Side-chain changes in a minibinder against a YbjN domain-containing protein

The surface covered by this binder comprised a helix, neighboring strands and adjoining loops of a YbjN domain-containing protein from Actinomycetes. It mixed exposed aromatic rings with charged and polar groups.

The target sequence was: MSVPFAVPNDECTPYPLTFERLLSHVHEMGYELDVIAEGRAAGAVFDSVPFLISIDQSGRFLSIRAMWETGLDVPRSTRPLFAAADSWNREKYFPTVYSMPSEQGTSIVFADFVLDTAAGVSKDQLTQNVSAGVSTGISAIEYMKQAAEQTLGWTDPRAK

The 63-residue starting binder was: MSEYQKYKKKVLMKFYKKYREEGEFTEEDRKVIEELIKWLEENYDEAEVAGLIGRLKSILLMI

In silico complex, binder last:
């Protein structure tokens, strides 16, 4: 027999995070999410940066992942992107930055913010962590773009 | 700091120090990294270790 949990009346008391709760909360923050995998994952674009926001299969970890498809070929871009990501990761607590190859042989940059919610999250904690994940993800992607401009001659296709 | 986070930091610091001092990774490093990735995939939740695995796979691309 399981016992249901009560939803607290205040902004500071932690309680379990579900995907439904996450969607409701982020919507109340004023963001539009596009559900990609029911009960698990939603996409969004913040400041022209695509994000994947998800809860893992265990229900424990909230992931806020910024993504950047560089268009740069893997052999040429891997070492400069690794060095830039290393520089970020040494100086910043989050997000964690890394690159991976696409199926087309170009590099994709990821910036992962991961929150362990095993002890629950309060409403204030959820707001603070979602805001931090989004804002720092945008900053990390901009940092990596600037590094790619300097080391690889990358140009933002949206720039005029 | 969790035991996983301490382990993660130690592992990454080892390989980053090696890269800075030696300038490259070797086939012996590939074997160690591949075994570590497999161990992480088998023992941890994907979301928890995705960033670490991504950084390790980036090293594999440079070997």
């Amino acid at each position: 027999m399981s016992v249901p949990f009560a939803v607290p009346n205040d902004e500071c008391t932690p309680y379990p995070l579900t995907f439904e709760r996450l969607l409701s909360h982020v919507h109340e923050m004023g963001y539009e999410l596009d559900v990609i995998a029911e009960g698990r994952a939603a996409g969004a674009v913040f400041d022209s940066v695509p994000f994947l926001i998800s809860i893992d299969q265990s229900g424990r970890f909230l992931s806020i992942r910024a993504m950047w498809e560089t268009g740069l070929d893997v052999p040429r871009s891997t070492r400069p992107l690794f060095a830039a990501a290393d520089s970020w990761n040494r100086e910043k607590y989050f997000p964690t930055v890394y690159s991976m190859p696409s199926e087309q042989g170009t590099s994709i940059v990821f910036a992962d913010f991961v929150l362990d919610t095993a002890a629950g999250v309060s409403k204030d904690q959820l707001t603070q962590n979602v805001s931090a994940g989004v804002s720092t993800g945008i900053s990390a992607i901009e940092y990596m773009k600037q590094a790619a401009e300097q080391t690889l001659g990358w140009t933002d296709p949206r720039a005029k | 700091m969790s035991e996983y986070q301490k382990y993660k930091k130690k592992v990454l610091m080892k390989f980053y120090k090696k890269y800075r001092e030696e300038g490259e990774f070797t086939e012996e490093d590939r074997k160690v990294i591949e075994e570590l990735i497999k161990w992480l995939e088998e023992n941890y939740d994907e979301a928890e270790v995705a960033g670490l695995i991504g950084r390790l796979k980036s090293i594999l691309l440079m070997i």

The binder met this surface mainly through its first and third helices. All structures and binding changes described here were computed predictions, not measurements. Each variant was built on the working design, the best one up to that point, and compared with it. Substitutions were carried forward only where stated.

R30K left predicted binding about the same. This position in the binder's second helix had no persistent contact with the target as either arginine or lysine, and the exchange preserved its positive charge.

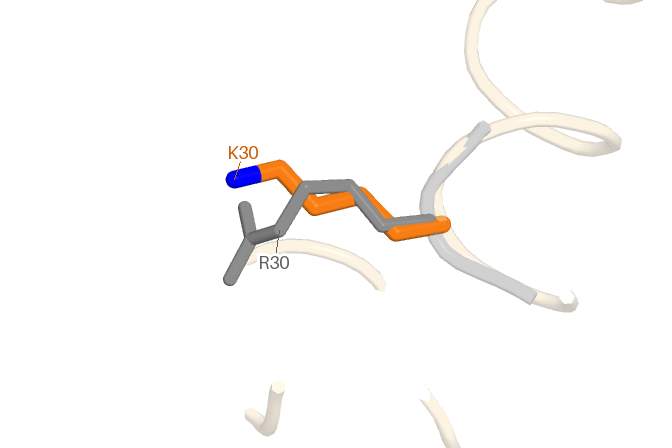
R30K, with the old side chain gray and the new one orange; target residues, blue in close-ups, are too distant to appear here. The close-ups each come from a single predicted structure, whose polar contacts are dashed; a bond that most other predictions lack is treated as absent in the text.

S58N also made little difference in silico. In the binder's third helix, serine already hydrogen-bonded to the backbone of target S99. Asparagine kept that bond, added another to S99 and rested against target F82, but the extra contacts brought no evident advantage.

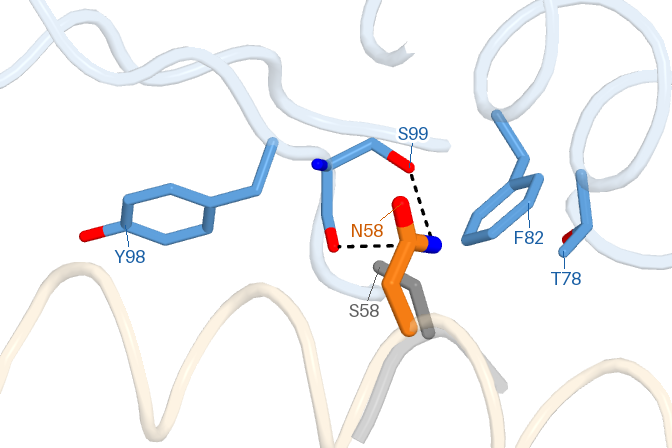
Binder S58N beside target T78, F82, Y98 and S99.

M62Q was predicted to weaken binding. Near the end of the third helix, methionine had packed against target T78, R79 and F82, with a backbone hydrogen bond to R79. The glutamine variant could not be placed reliably. A polar amide probably suited this patch less well than a nonpolar chain of similar length.

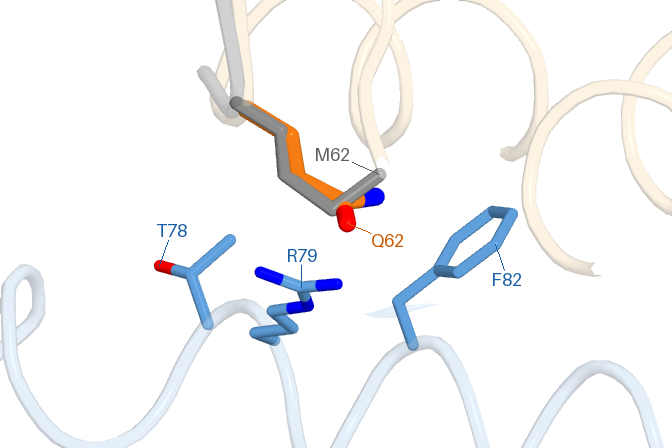
Binder M62Q with target T78, R79 and F82.

A50F underperformed in silico. The third-helix alanine had only grazed target R65, Y98 and D112, and with phenylalanine the binding arrangement became uncertain. Light contact need not mean spare room, and the ring may have been too large to fit.

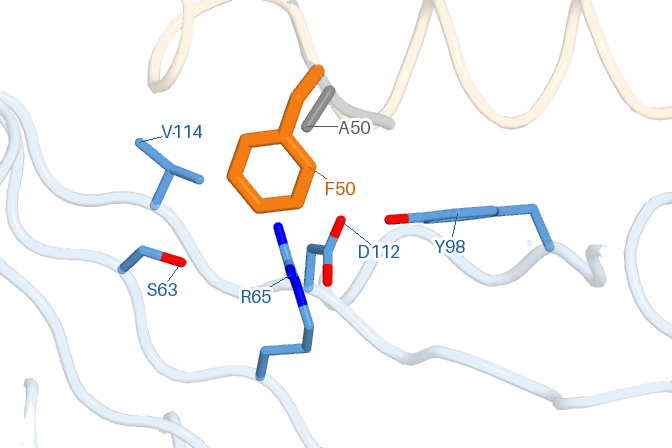
Binder A50F near target S63, R65, Y98, D112 and V114.

E48I came out about level with the working design. Both side chains lay against target F61 from the third helix, suggesting that this contact did not require a charge. Elsewhere, binder D45 lost its hydrogen bond to target S58, without an apparent net cost.

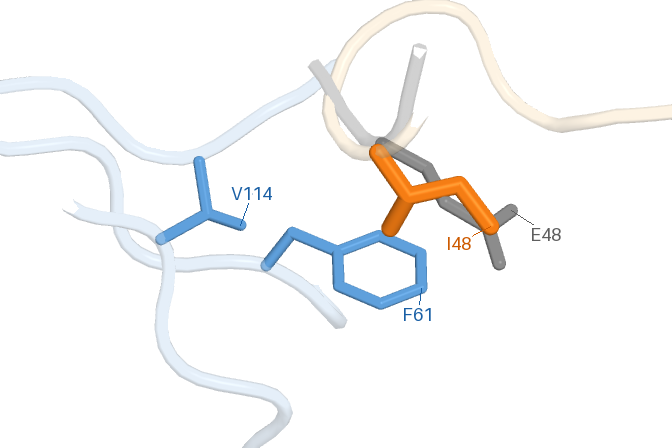
Binder E48I alongside target F61 and V114.

A50G was expected to be a weaker binder. It removed the methyl group near target R65, Y98 and D112, and no dependable placement emerged. Glycine may have destabilized the helix or given up a small but useful contact. Together with the phenylalanine result, this suggested a narrow size preference around alanine.

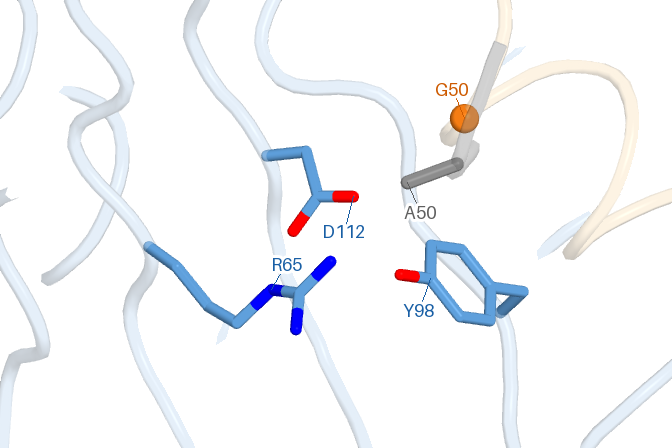
Binder A50G facing target R65, Y98 and D112.

A47M was predicted to boost binding greatly. Alanine, early in the third helix, had reached only target D56 and F61. Methionine kept both and extended across the strand residues S54, I55 and S63. Its long, flexible side chain probably filled space that alanine had left empty. Although the bond from binder D45 to target S58 was lost, this variant became the working design.

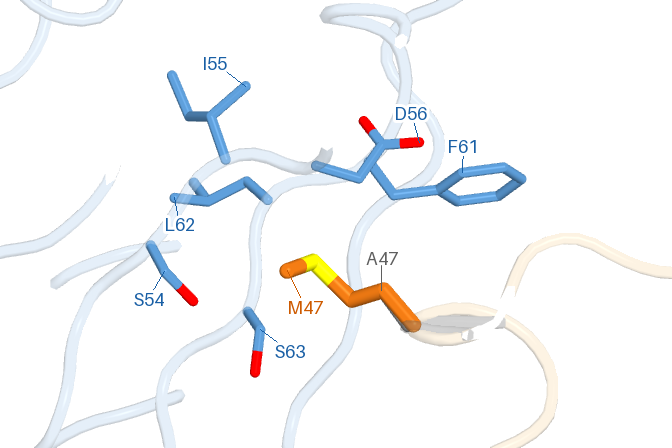
Binder A47M among target S54, I55, D56, F61 and S63.

R55S came out ahead in the prediction and was kept. The third-helix arginine had pressed against target N89 and T96, whereas serine merely brushed those residues and F82, V97 and Y98. Contacts appeared elsewhere: binder M1 met target Y93, binder K8 hydrogen-bonded to target T96, and binder K9 bonded to the backbone of target R90. Removing arginine may have let the first helix settle more favorably.

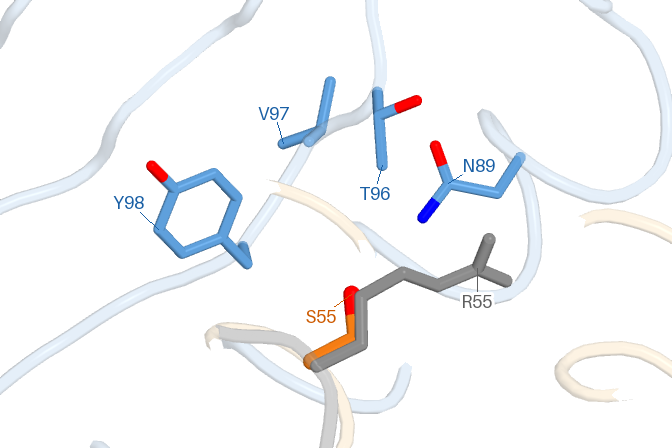
Binder R55S opposite target N89, T96, V97 and Y98.

With G54N, predicted binding was essentially unchanged. Glycine in the third helix had skimmed target Y98, S99 and M100, while asparagine packed against Y98 and hydrogen-bonded to it. The cost of stripping water from the amide may have offset the new interaction.

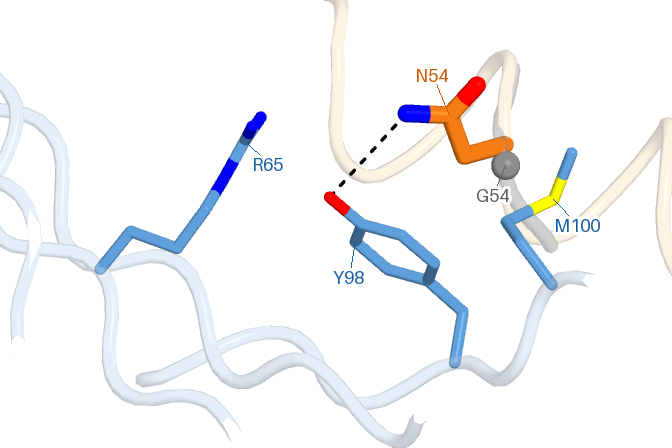
Binder G54N near target R65, Y98 and M100.

M1Y neither gained nor lost appreciably in silico. At the binder's amino terminus, tyrosine retained methionine's contact with target Y93 and also reached F94. Meanwhile, binder L61 lost touch with target T78, so packing gained in one place came with a loss in another.

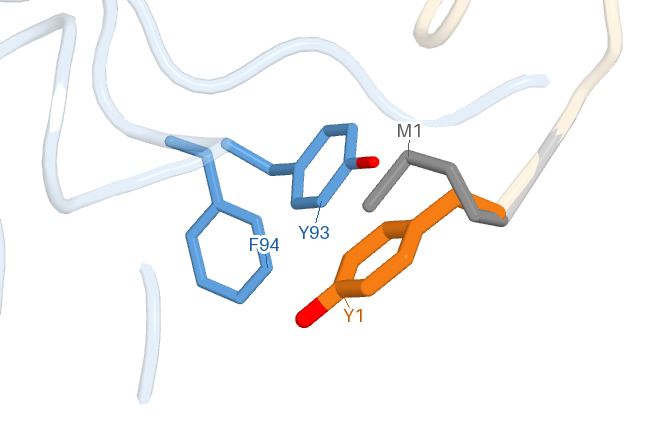
Binder M1Y beside target Y93 and F94.

D45G/A50K was predicted to diminish binding sharply. In the loop before the third helix, glycine gave up aspartate's packing against target D56 and F61, though it also removed a negative charge close to D56. Lysine at binder position 50 put a positive charge near target R65. Repulsion and crowding there would fit the earlier preference for alanine, but the two substitutions were not separated.

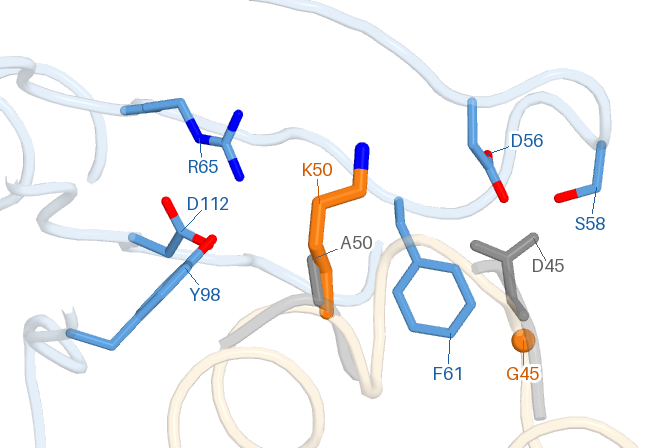
Binder D45G/A50K with target D56, S58, F61, R65, Y98 and D112.

Y16F/M62F came out behind in the prediction. The first-helix tyrosine had contacted target F82, D86 and N89 and hydrogen-bonded to N89. Phenylalanine, lacking the hydroxyl, lost that bond and lay against D86 and R90. At binder position 62, phenylalanine kept methionine's contacts with target T78, R79 and F82. Either the missing hydroxyl or the stiffer shape at position 62 could have been responsible.

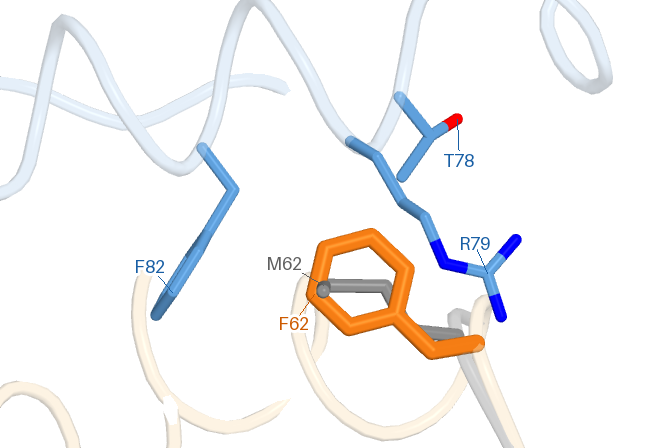
The M62F substitution of the pair, with target T78, R79 and F82.

K57L had no clear effect on modelled binding. Lysine and leucine both leaned on target M100 from the third helix, which suggested that the hydrocarbon portion of either side chain was sufficient.

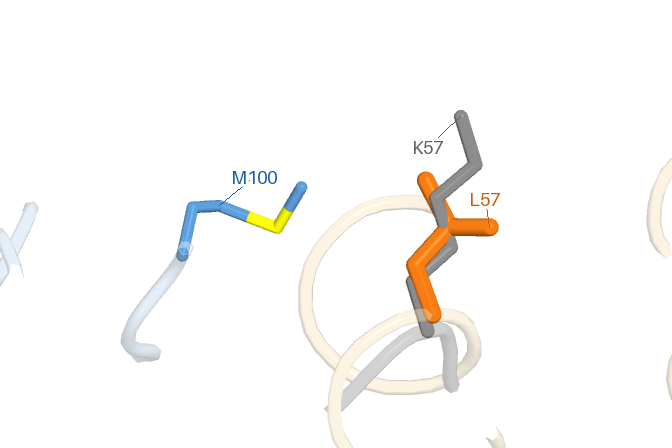
Binder K57L next to target M100.

K9V was predicted to weaken binding. Valine preserved this first-helix position's packing against target Y93 but lost lysine's hydrogen bond to the backbone of target R90. Its short side chain offered no donor, and its branching may also have suited the helix poorly.

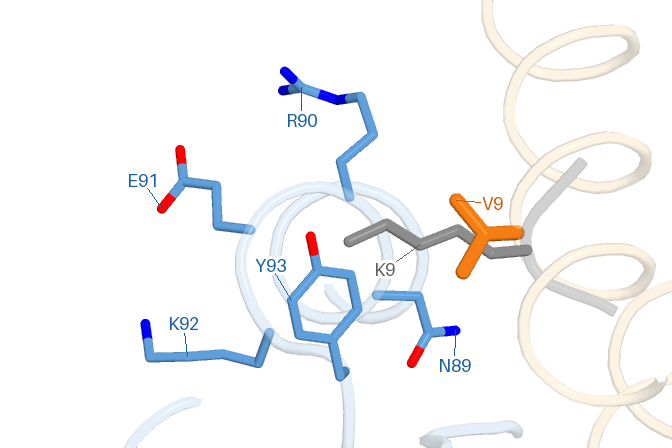
Binder K9V beside the target stretch from N89 to Y93.

K9R outperformed the working design in silico and was carried forward. Arginine retained the contact with target Y93 and hydrogen-bonded to the backbones of target N89 and K92 as well as R90. Its broad guanidinium group probably matched the carbonyls exposed at the end of the target helix better than lysine's amine did, a reading consistent with the valine result.

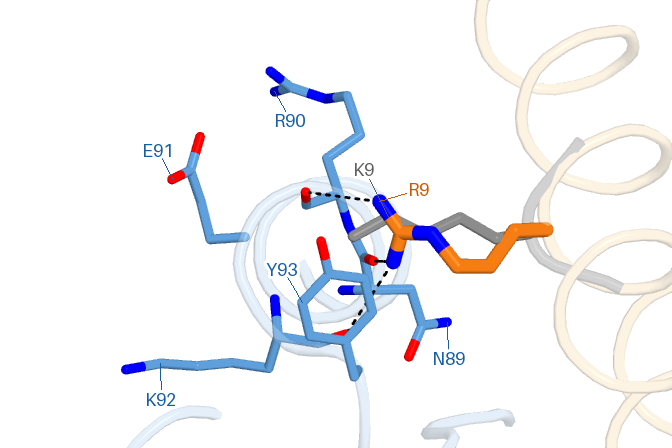
Binder K9R with target N89, R90, E91, K92 and Y93.

M47Q/L61K was expected to be a much weaker binder. Glutamine hydrogen-bonded to target S54 and the backbone of D56, but methionine's broad packing shrank to D56 alone. Late in the third helix, lysine touched target P101 as leucine had. The earlier gain from A47M pointed to lost nonpolar packing as the likelier cause, although the new charge at binder position 61 could also have contributed.

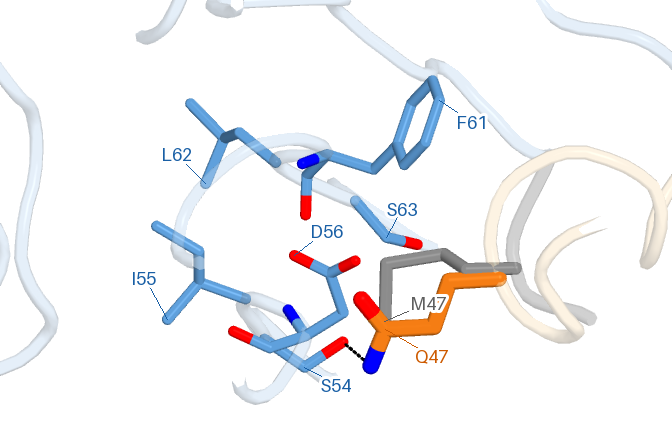
The M47Q substitution of the pair, with target S54, I55, D56, F61 and S63.

Y19F/S55Y was predicted to strengthen binding, and both substitutions were kept. In the first helix, phenylalanine held tyrosine's contact with target F82 and added R79 and A83. At binder position 55, tyrosine replaced serine's glancing contacts with packing against target F82 and D86 and a hydrogen bond to D86. Binder Y16 lost target F82 and N89 but gained R90, binder K8 packed against target T96, and binder G23 formed a backbone hydrogen bond to target R79. Fuller coverage of the target helix was a plausible explanation, though neither substitution could be credited alone. The accommodation of tyrosine suggested that arginine's earlier drawback at position 55 lay in charge or shape more than in size.

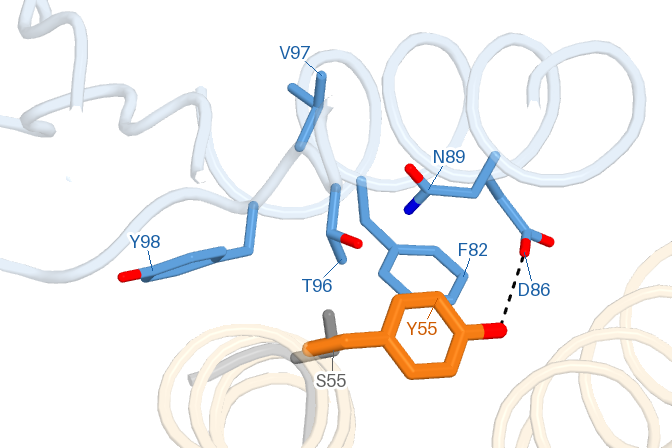
The S55Y substitution of the pair, with target F82, D86, N89 and T96.

That variant was the best overall. It differed from the start by K9R/Y19F/A47M/R55Y, had a confidently modelled interface and came out far ahead of the starting binder in the prediction.

Its sequence was: MSEYQKYKRKVLMKFYKKFREEGEFTEEDRKVIEELIKWLEENYDEMEVAGLIGYLKSILLMI

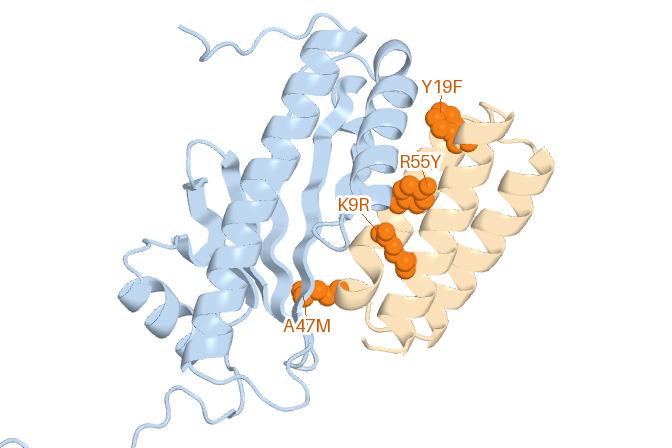
The whole final complex, with the target pale blue, the binder pale orange and side chains that differ from the start as orange spheres.

Taken together, the predictions favored a long nonpolar side chain at binder position 47, spread over the target strands around F61, and arginine at binder position 9, donating hydrogen bonds to the backbone where the target helix ended. Around target F82, they favored a largely nonpolar cluster that included binder M62 and, as a pair, F19 and Y55, with the tyrosine also bonding to target D86. Alanine was the preferred residue among those tried at binder position 50.

The predictions argued against glycine or bulk at binder position 50, arginine at 55, valine at 9 and glutamine at 62. Less directly, they also disfavored lysine at 50 and glutamine at 47. Binder positions 1, 30, 48, 54, 57 and 58 tolerated the substitutions tried without benefiting, even where hydrogen bonds were added. In these models, the target rewarded well-fitted nonpolar packing, supported by hydrogen bonds at a few specific sites.